Designing a minibinder against YdaF

The target was the ribosomal N-acetyltransferase YdaF from Planococcaceae.

Target sequence: MPWVGFTKKVSDSIEFIEGTLKQFDDNNGFQAGIWYRGELAGVIGLHGINWANKSTSIGYWLGEGFRGKGLMTTACKAIIDYCFNELGLKRIEIRTATENHKSQAIPERLGFQKEGCTRSSEFLYDRYVDHYVFGLIKEDYNRLA

Starting binder sequence: MTKRQQLSRKLNELAGIPPGEEPELEVEDPLAASLKARRQFERVKAEAAASGSYTSAYRGFFRR

Predicted starting complex, target first:
């Protein structure tokens, strides 16, 4: 894919990593690598924390060769527990493109509610795509515990 | 132990992953990132991009 070659630049990776360090230092989220058998399988993290509203958004990506092993589900459950029990948050969101069924499977499996669709919310390469908004609130989390 | 290491330890505990077991959750430290780790990062990024296995929170990171 044309944009895959663009994302392989070392400088882009350094900028991403340095941004995550600042994010962590600012108490505004973090990014964690998922390591499986000594290999990096993917990344999961919090994309900003709204401390006034006690809410955050989880984002993740996983390598094709690491799907089907429960890695992202396991990691996402740990992040959810951390958000509610350690950070004291009220609400967690996951946003996925409506056509991205693999990414949608995680919040569906973990009991998030599909709360809506934000139409044309991202210009992706050559077209606009819609996003589903998945939400999980502390009361739902407590009921599932 | 650094704050990132403490968080990594907490996340693995919450995931039910015993110390030294798999999978391992680790909050990355770029100074600890070897050339090998950076190559792994770029490889898995490319795999996720090709398969579309990423959430919208990473917009821009994958679309160029």
């Amino acid at each position: 894919m044309p944009w895959v070659g663009f994302t392989k630049k070392v400088s882009d990776s350094i900028e991403f990593i340095e941004g995550t360090l600042k994010q962590f230092d600012d108490n505004n989220g973090f990014q964690a690598g998922i390591w499986y058998r000594g290999e990096l399988a993917g990344v999961i993290g919090l994309h900003g924390i709204n401390w006034a509203n006690k809410s955050t958004s989880i984002g993740y990506w996983l390598g094709e060769g690491f799907r089907g092993k429960g890695l992202m589900t396991t990691a996402c459950k740990a992040i959810i527990d951390y958000c509610f029990n350690e950070l004291g948050l009220k609400r967690i969101e996951i946003r996925t493109a409506t056509e991205n069924h693999k990414s949608q499977a995680i919040p569906e499996r973990l009991g998030f509610q599909k709360e809506g669709c934000t139409r044309s919310s991202e210009f992706l390469y050559d077209r606009y795509v819609d996003h589903y908004v998945f939400g999980l609130i502390k009361e739902d989390y407590n009921r599932l515990a | 132990m650094t704050k990132r290491q403490q968080l990594s330890r907490k996340l693995n505990e919450l995931a039910g992953i015993p110390p030294g077991e798999e999978p391992e959750l680790e909050v990355e430290d770029p100074l600890a990132a070897s050339l090998k780790a950076r190559r792994q990062f770029e490889r898995v990024k490319a795999e996720a991009a090709a398969s579309g296995s990423y959430t919208s929170a990473y917009r821009g990171f994958f679309r160029r």

All structures and changes in binding described here were predicted by computation, and none was measured.

1. The A49M+Y58Q change seemed to do nothing to predicted binding, so the starting design remained the parent, the best design so far. Binder Y58 had lain against target F16, Q31, H47 and G59 to W61, making hydrogen bonds as well. Glutamine only grazed target E122 and F123, while the new helix methionine brushed target Y125. The contacts do not explain why losing so much cost so little.

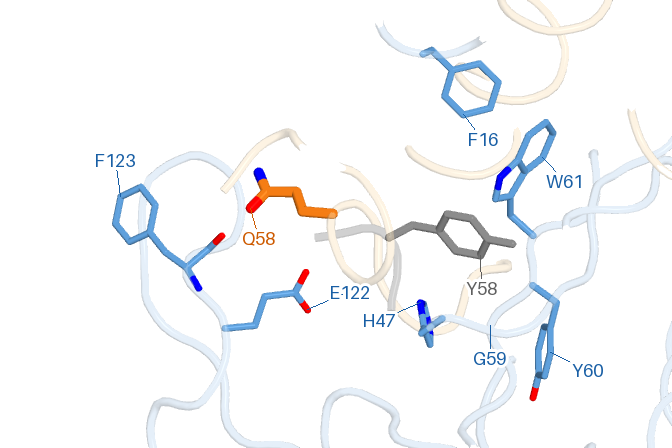
Y58Q near target F16, H47, Y60 and W61, with the old side chain gray, the new one orange and target residues blue. Here and below, any dashes link polar atoms that lie close in one sampled model; the description keeps to bonds found in a majority of the models.

2. With E42D+R59Y, the predicted affinity stayed about where it was, and the parent was kept. In the binder's second helix, the shorter aspartate gave up a hydrogen bond to target S13 and rested against target K9. Loop residue R59 had bonded to the target's S121 backbone and touched E122 and H131, whereas tyrosine hardly reached E122. Neither original side chain appeared indispensable.

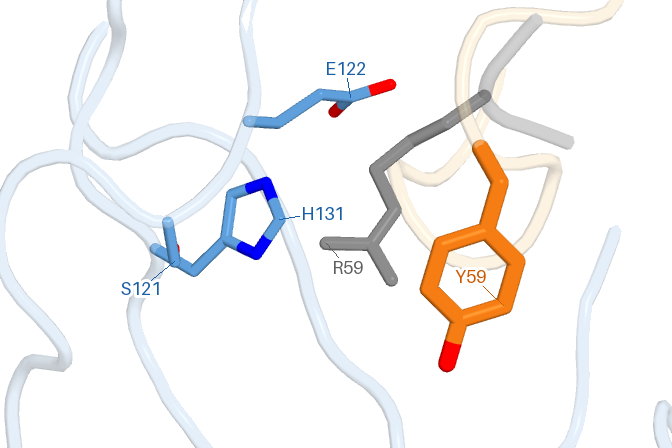
R59Y with target S121, E122 and H131.

3. Computed scoring placed S56P+A57K far below the parent, with no reliable bound structure. Binder S56 had hydrogen-bonded to the target's R95 and A97 backbone and to H131, while A57 lay against target H47. Proline has neither a backbone NH nor a hydroxyl, so it may have dismantled this loop network, although the long lysine could also have been responsible.

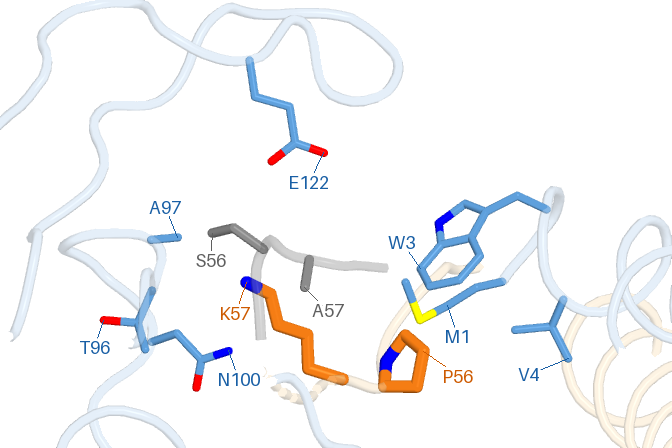
S56P+A57K laid onto the parent's pose, with target residues including T96, A97, N100 and E122.

4. After E26H+V44L, the predicted affinity was higher, and this variant became the parent. In the binder's strand, histidine kept the backbone hydrogen bond to target G33 and added packing against target W35. In the second helix, leucine retained valine's contacts with target L40, A41 and W61 and extended to G42. Either mutation could have helped by covering more nonpolar surface.

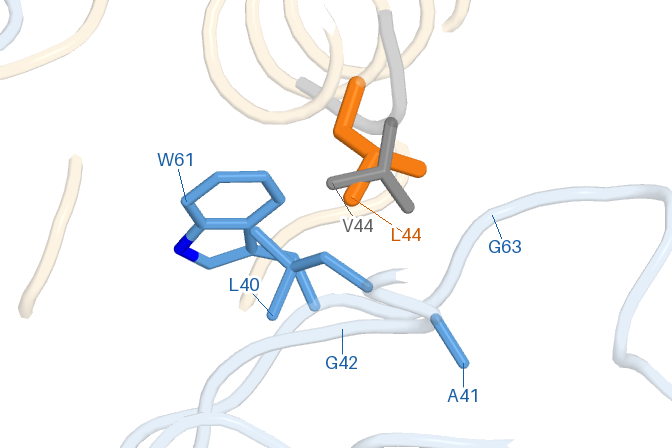
V44L among target L40, A41, G42, W61 and G63.

5. The S53E+R59I change seemed to hurt predicted binding severely, and no dependable pose emerged. Binder S53 had only skimmed target W61, L62, R67 and N100, while R59 had engaged target S121, E122 and H131. Variant 2 had survived without that arginine, so losing its contacts was an unlikely full explanation. The charged glutamate or the branched isoleucine may have suited the loop poorly.

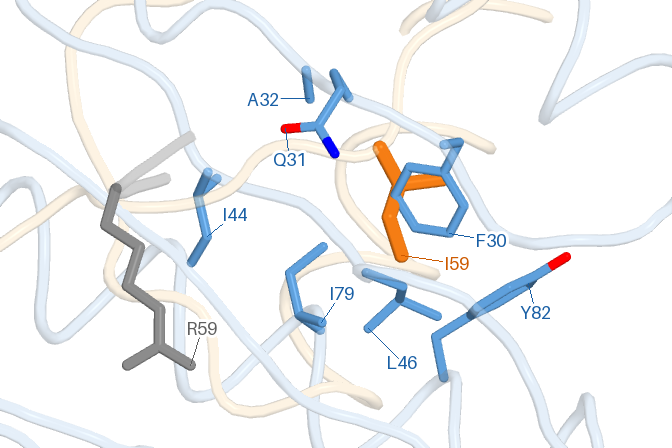
R59I in the variant laid onto the parent's pose, with target residues including F30, I44, L46 and Y82.

6. With R4E+R38M, the predicted affinity fell. In the binder's first helix, R4 had made a salt bridge to target D25 and a hydrogen bond to the target's L21 backbone. Glutamate still touched target L21 and F24 but put a negative charge beside D25, a plausible source of repulsion. Methionine at binder position 38 exchanged target S13 for V10 and I17, and its share of the loss was unknown.

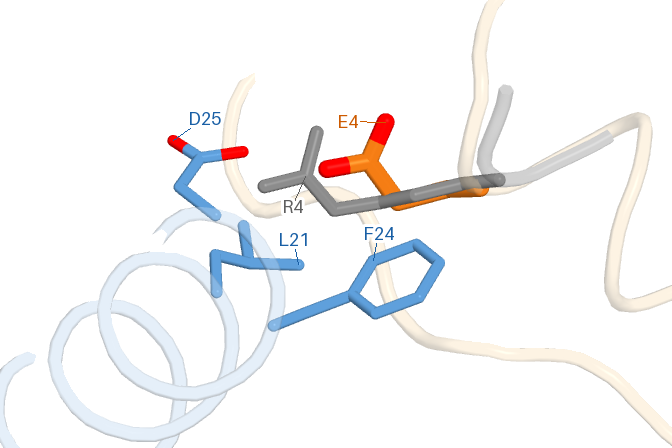
R4E beside target L21, F24 and D25.

7. Computed scoring placed L14M+E47H below the parent. Binder L14, in the first helix, had rested on target A78, D81 and Y82, and the more flexible methionine no longer reached A78. Histidine at binder position 47 lost glutamate's faint contact with target G63 and E64. Both mutations thinned the interface, and either could have mattered.

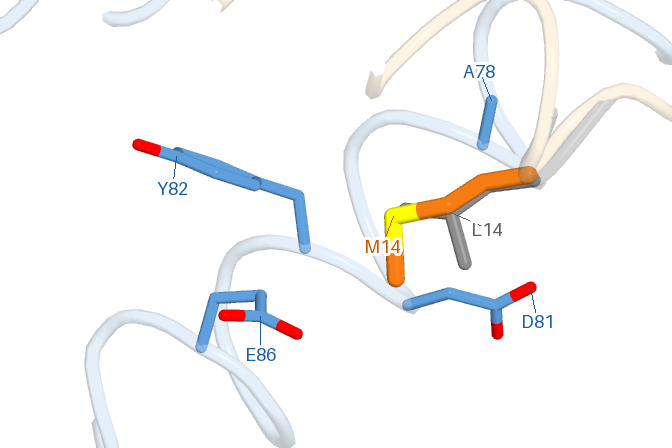
L14M with target A78, D81, Y82 and E86.

8. After E24T+G52S, the predicted affinity was about the same, and the parent stayed. Threonine preserved the binder strand's hydrogen bond to target W35, which joined backbone to backbone and needed no particular side chain. Serine lost the backbone bond that loop residue G52 had made to target N100. The pose shifted, and new contacts, such as binder V27 with target F24, may have offset the losses.

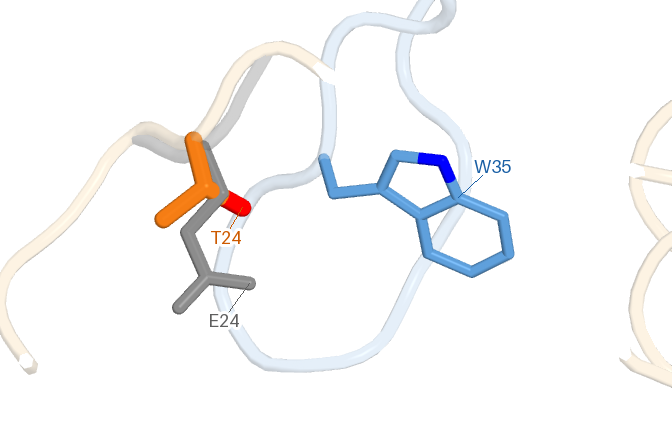
E24T beside target W35.

9. The R4L+L44I change seemed to hurt predicted binding. Leucine at binder position 4 still packed against target L21 and F24, but could form neither arginine's hydrogen bond nor its salt bridge to target D25. Isoleucine at position 44 touched the same target residues as leucine had. Together with variant 6, this suggested some value in the arginine, although a poorer fit of the branched isoleucine remained possible.

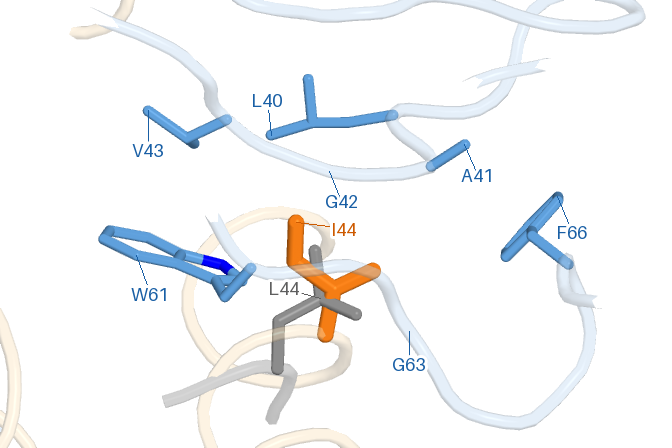
L44I among target L40, A41, G42, V43 and W61.

10. With A32R+A57P, the predicted affinity held roughly steady, so neither mutation was kept. Binder loop position 32 made no lasting target contact as either residue. Proline at 57 replaced alanine's packing on target H47 with a backbone hydrogen bond to it and also touched target R95, while binder Y58 lost its hold on H47. The gains and losses may have cancelled.

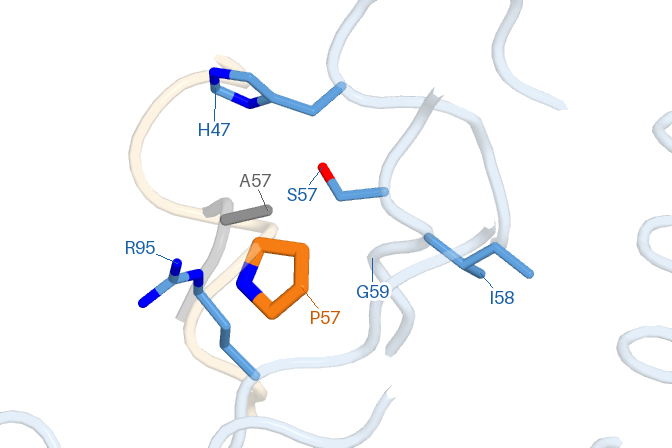
A57P with target H47, S57, I58, G59 and R95.

11. Computed scoring placed A15L+A57D above the parent, and both mutations were carried forward. In the binder's first helix, A15 had scarcely reached target T74 and A78, whereas the larger leucine packed against both. Aspartate at binder position 57 kept the contact with target H47 and added a hydrogen bond to target S57. Filling a gap and supplying a polar partner were both plausible benefits.

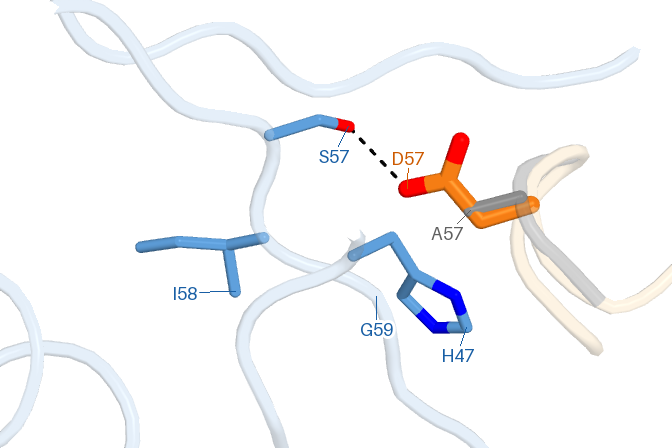
A57D with target H47, S57, I58 and G59.

12. After L14Y+E28G, the predicted affinity was higher, and this variant became the new parent. Tyrosine retained leucine's packing on target A78, D81 and Y82 and reached on to hydrogen-bond with target E86. Unlike the methionine of variant 7, it extended the patch without giving up A78. Glycine replaced a binder loop glutamate that by then had no steady contact, and lightly touched target L21 and Q31. The tyrosine offered the clearer explanation but was not tested alone.

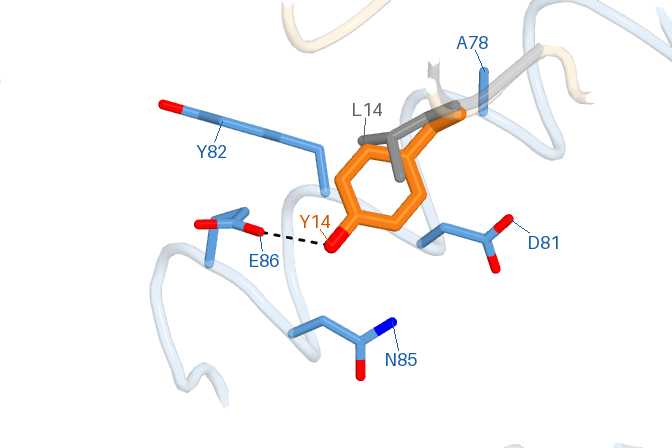
L14Y with target A78, D81, Y82, N85 and E86.

13. The P23T+E42N change seemed to hurt predicted binding badly. Threonine, just before the binder's strand, touched target L71 as proline had, but nearby binder L25 and V27 lost target A75 and A32, respectively. Asparagine at 42 bonded to the target's K9 backbone in place of S13. Variant 2 had lost the S13 bond harmlessly, so that loss alone did not readily explain the drop.

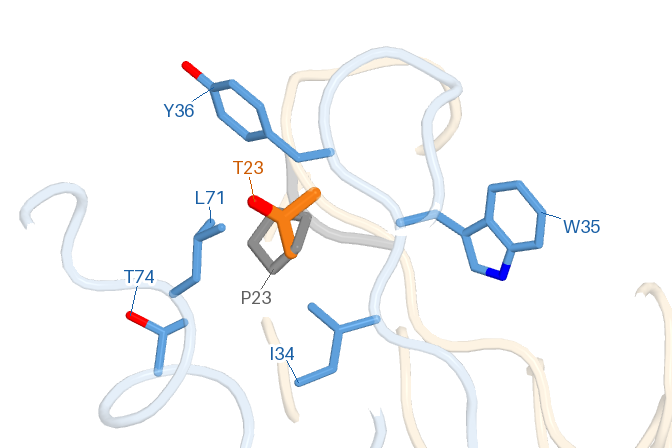
P23T with target I34, W35, Y36, L71 and T74.

14. With E22V+E42N, the predicted affinity fell sharply. Binder loop residue E22 had lain against target Y36 and R37 and bonded to the R37 backbone, while valine only brushed target T74. This time asparagine kept the hydrogen bond to target S13. Losing the E22 contacts may have mattered, but E42N had now appeared in two large declines, raising the possibility that position 42 needed its negative charge.

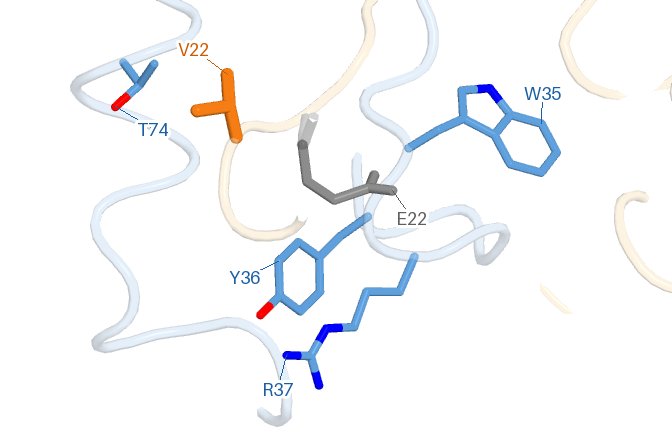
E22V with target W35, Y36, R37 and T74.

15. Computed scoring placed P23T+E24L far below the parent. Binder position 23 left target L71 and only grazed W35. Leucine at 24 packed on target I34, and the backbone hydrogen bond to W35 disappeared. Since threonine at 24 had kept that bond in variant 8, the likely problem was a disturbed strand pairing rather than the absence of glutamate itself.

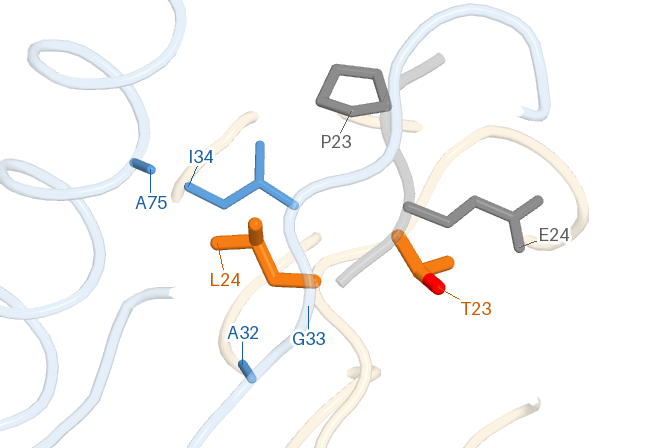
E24L+P23T near target A32, G33, I34 and A75, with the parent laid onto the variant's pose.

16. After K3R+G52R, the predicted affinity was lower. Arginine at binder position 3 kept the contact with target F24 and gained a salt bridge to D25. Arginine at 52 preserved the backbone bond to target N100 and touched Y125, but brought its positive charge close to target R127. That repulsion, absent with the serine of variant 8, may have outweighed the new contacts.

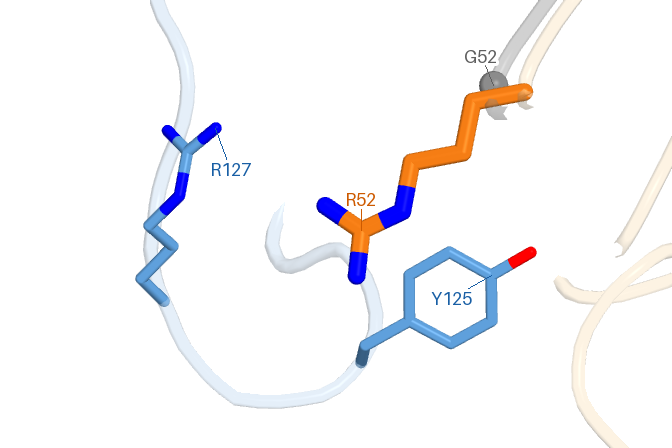
G52R beside target Y125 and R127.

17. The G28P+F41I change seemed to hurt predicted binding greatly. Binder F41, in the second helix, had spanned target S13, F16, I17, L40 and W61, and the smaller isoleucine lost S13 and W61. Proline at 28 made only glancing contacts, while the following binder residues, D29 and P30, came away from target I17. An underfilled hydrophobic site or a stiffened loop could each have contributed.

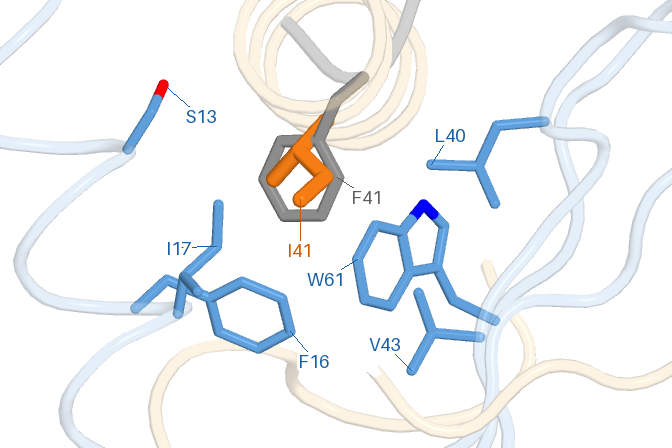
F41I among target S13, F16, I17, L40, V43 and W61.

18. With K3R+P23T, the predicted affinity stayed about level, and the parent was retained. Binder R3 again bridged to target D25, and T23 remained on target L71. Unless the two effects cancelled, both mutations were tolerated. This shifted suspicion toward their earlier partners, E42N in variant 13, E24L in variant 15 and G52R in variant 16.

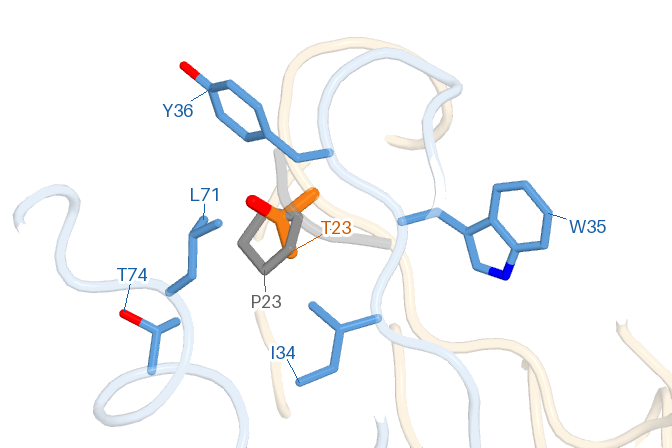
P23T near target I34, W35, Y36, L71 and T74.

19. Computed scoring placed E24T+F41L far below the parent. Binder T24 kept the backbone bond to target W35, as it had in the neutral variant 8, which made F41L the likelier cause. Leucine still reached target F16, I17, L40 and W61 but lost S13, and binder D29 and P30 again left target I17. Both aliphatic replacements thus suggested that this site needed the breadth of the phenylalanine ring.

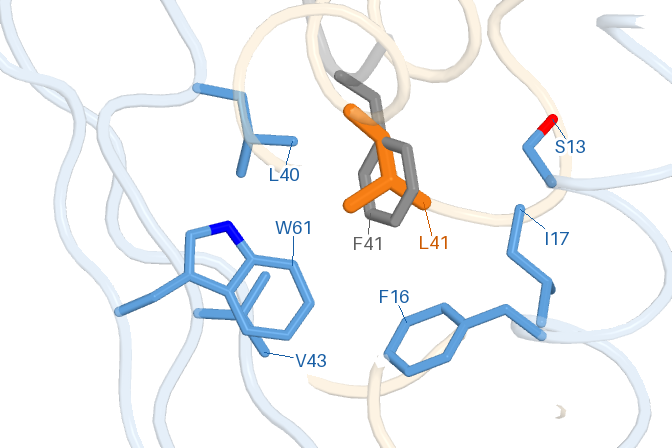
F41L among target S13, F16, I17, L40, V43 and W61.

The best design overall was variant 12, which carried L14Y+A15L+E26H+E28G+V44L+A57D. Its predicted binding was far better than that of the starting design, and its interface was modelled with confidence.

Final binder sequence: MTKRQQLSRKLNEYLGIPPGEEPELHVGDPLAASLKARRQFERLKAEAAASGSYTSDYRGFFRR

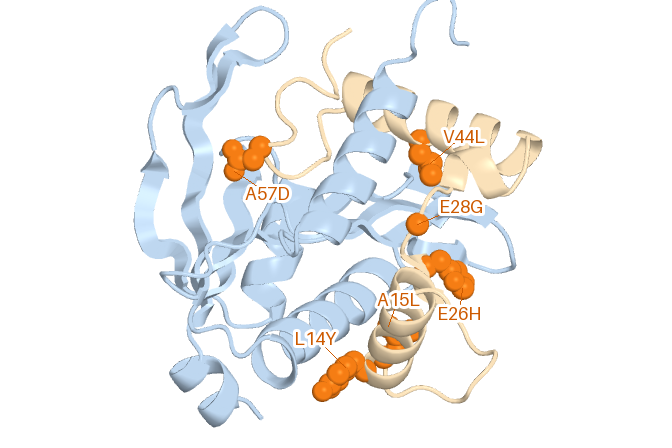
The final complex, with the target pale blue, the binder pale orange and the side chains that differ from the start as orange spheres.

The predictions favored well-filled nonpolar patches with polar partners at their edges, although mutations always came in pairs and individual credit remained an inference. In the binder's first helix, L7 and L11 covered target F30 and Y82, leucine at 15 reached target T74 and A78, and tyrosine at 14 added a hydrogen bond to target E86. The binder's strand paired with the target's G33 and W35 backbone, with histidine at 26 lying against W35. In the second helix, the predictions favored phenylalanine at 41 against target F16, I17 and W61, and leucine at 44 against L40 and A41. In the final binder loop, they favored a small hydrogen-bonding serine at 56 beside target R95 and H131, and aspartate at 57 beside target H47.

The predictions also favored retaining binder R4, E22 and an acidic residue at 42, although R4's salt bridge was absent from the final model. They argued against a smaller aliphatic residue at 41, disruption of the strand pairing, and like charges beside target D25 or R127. The loop pairs S56P+A57K and S53E+R59I were best avoided as well, since neither gave a credible predicted complex.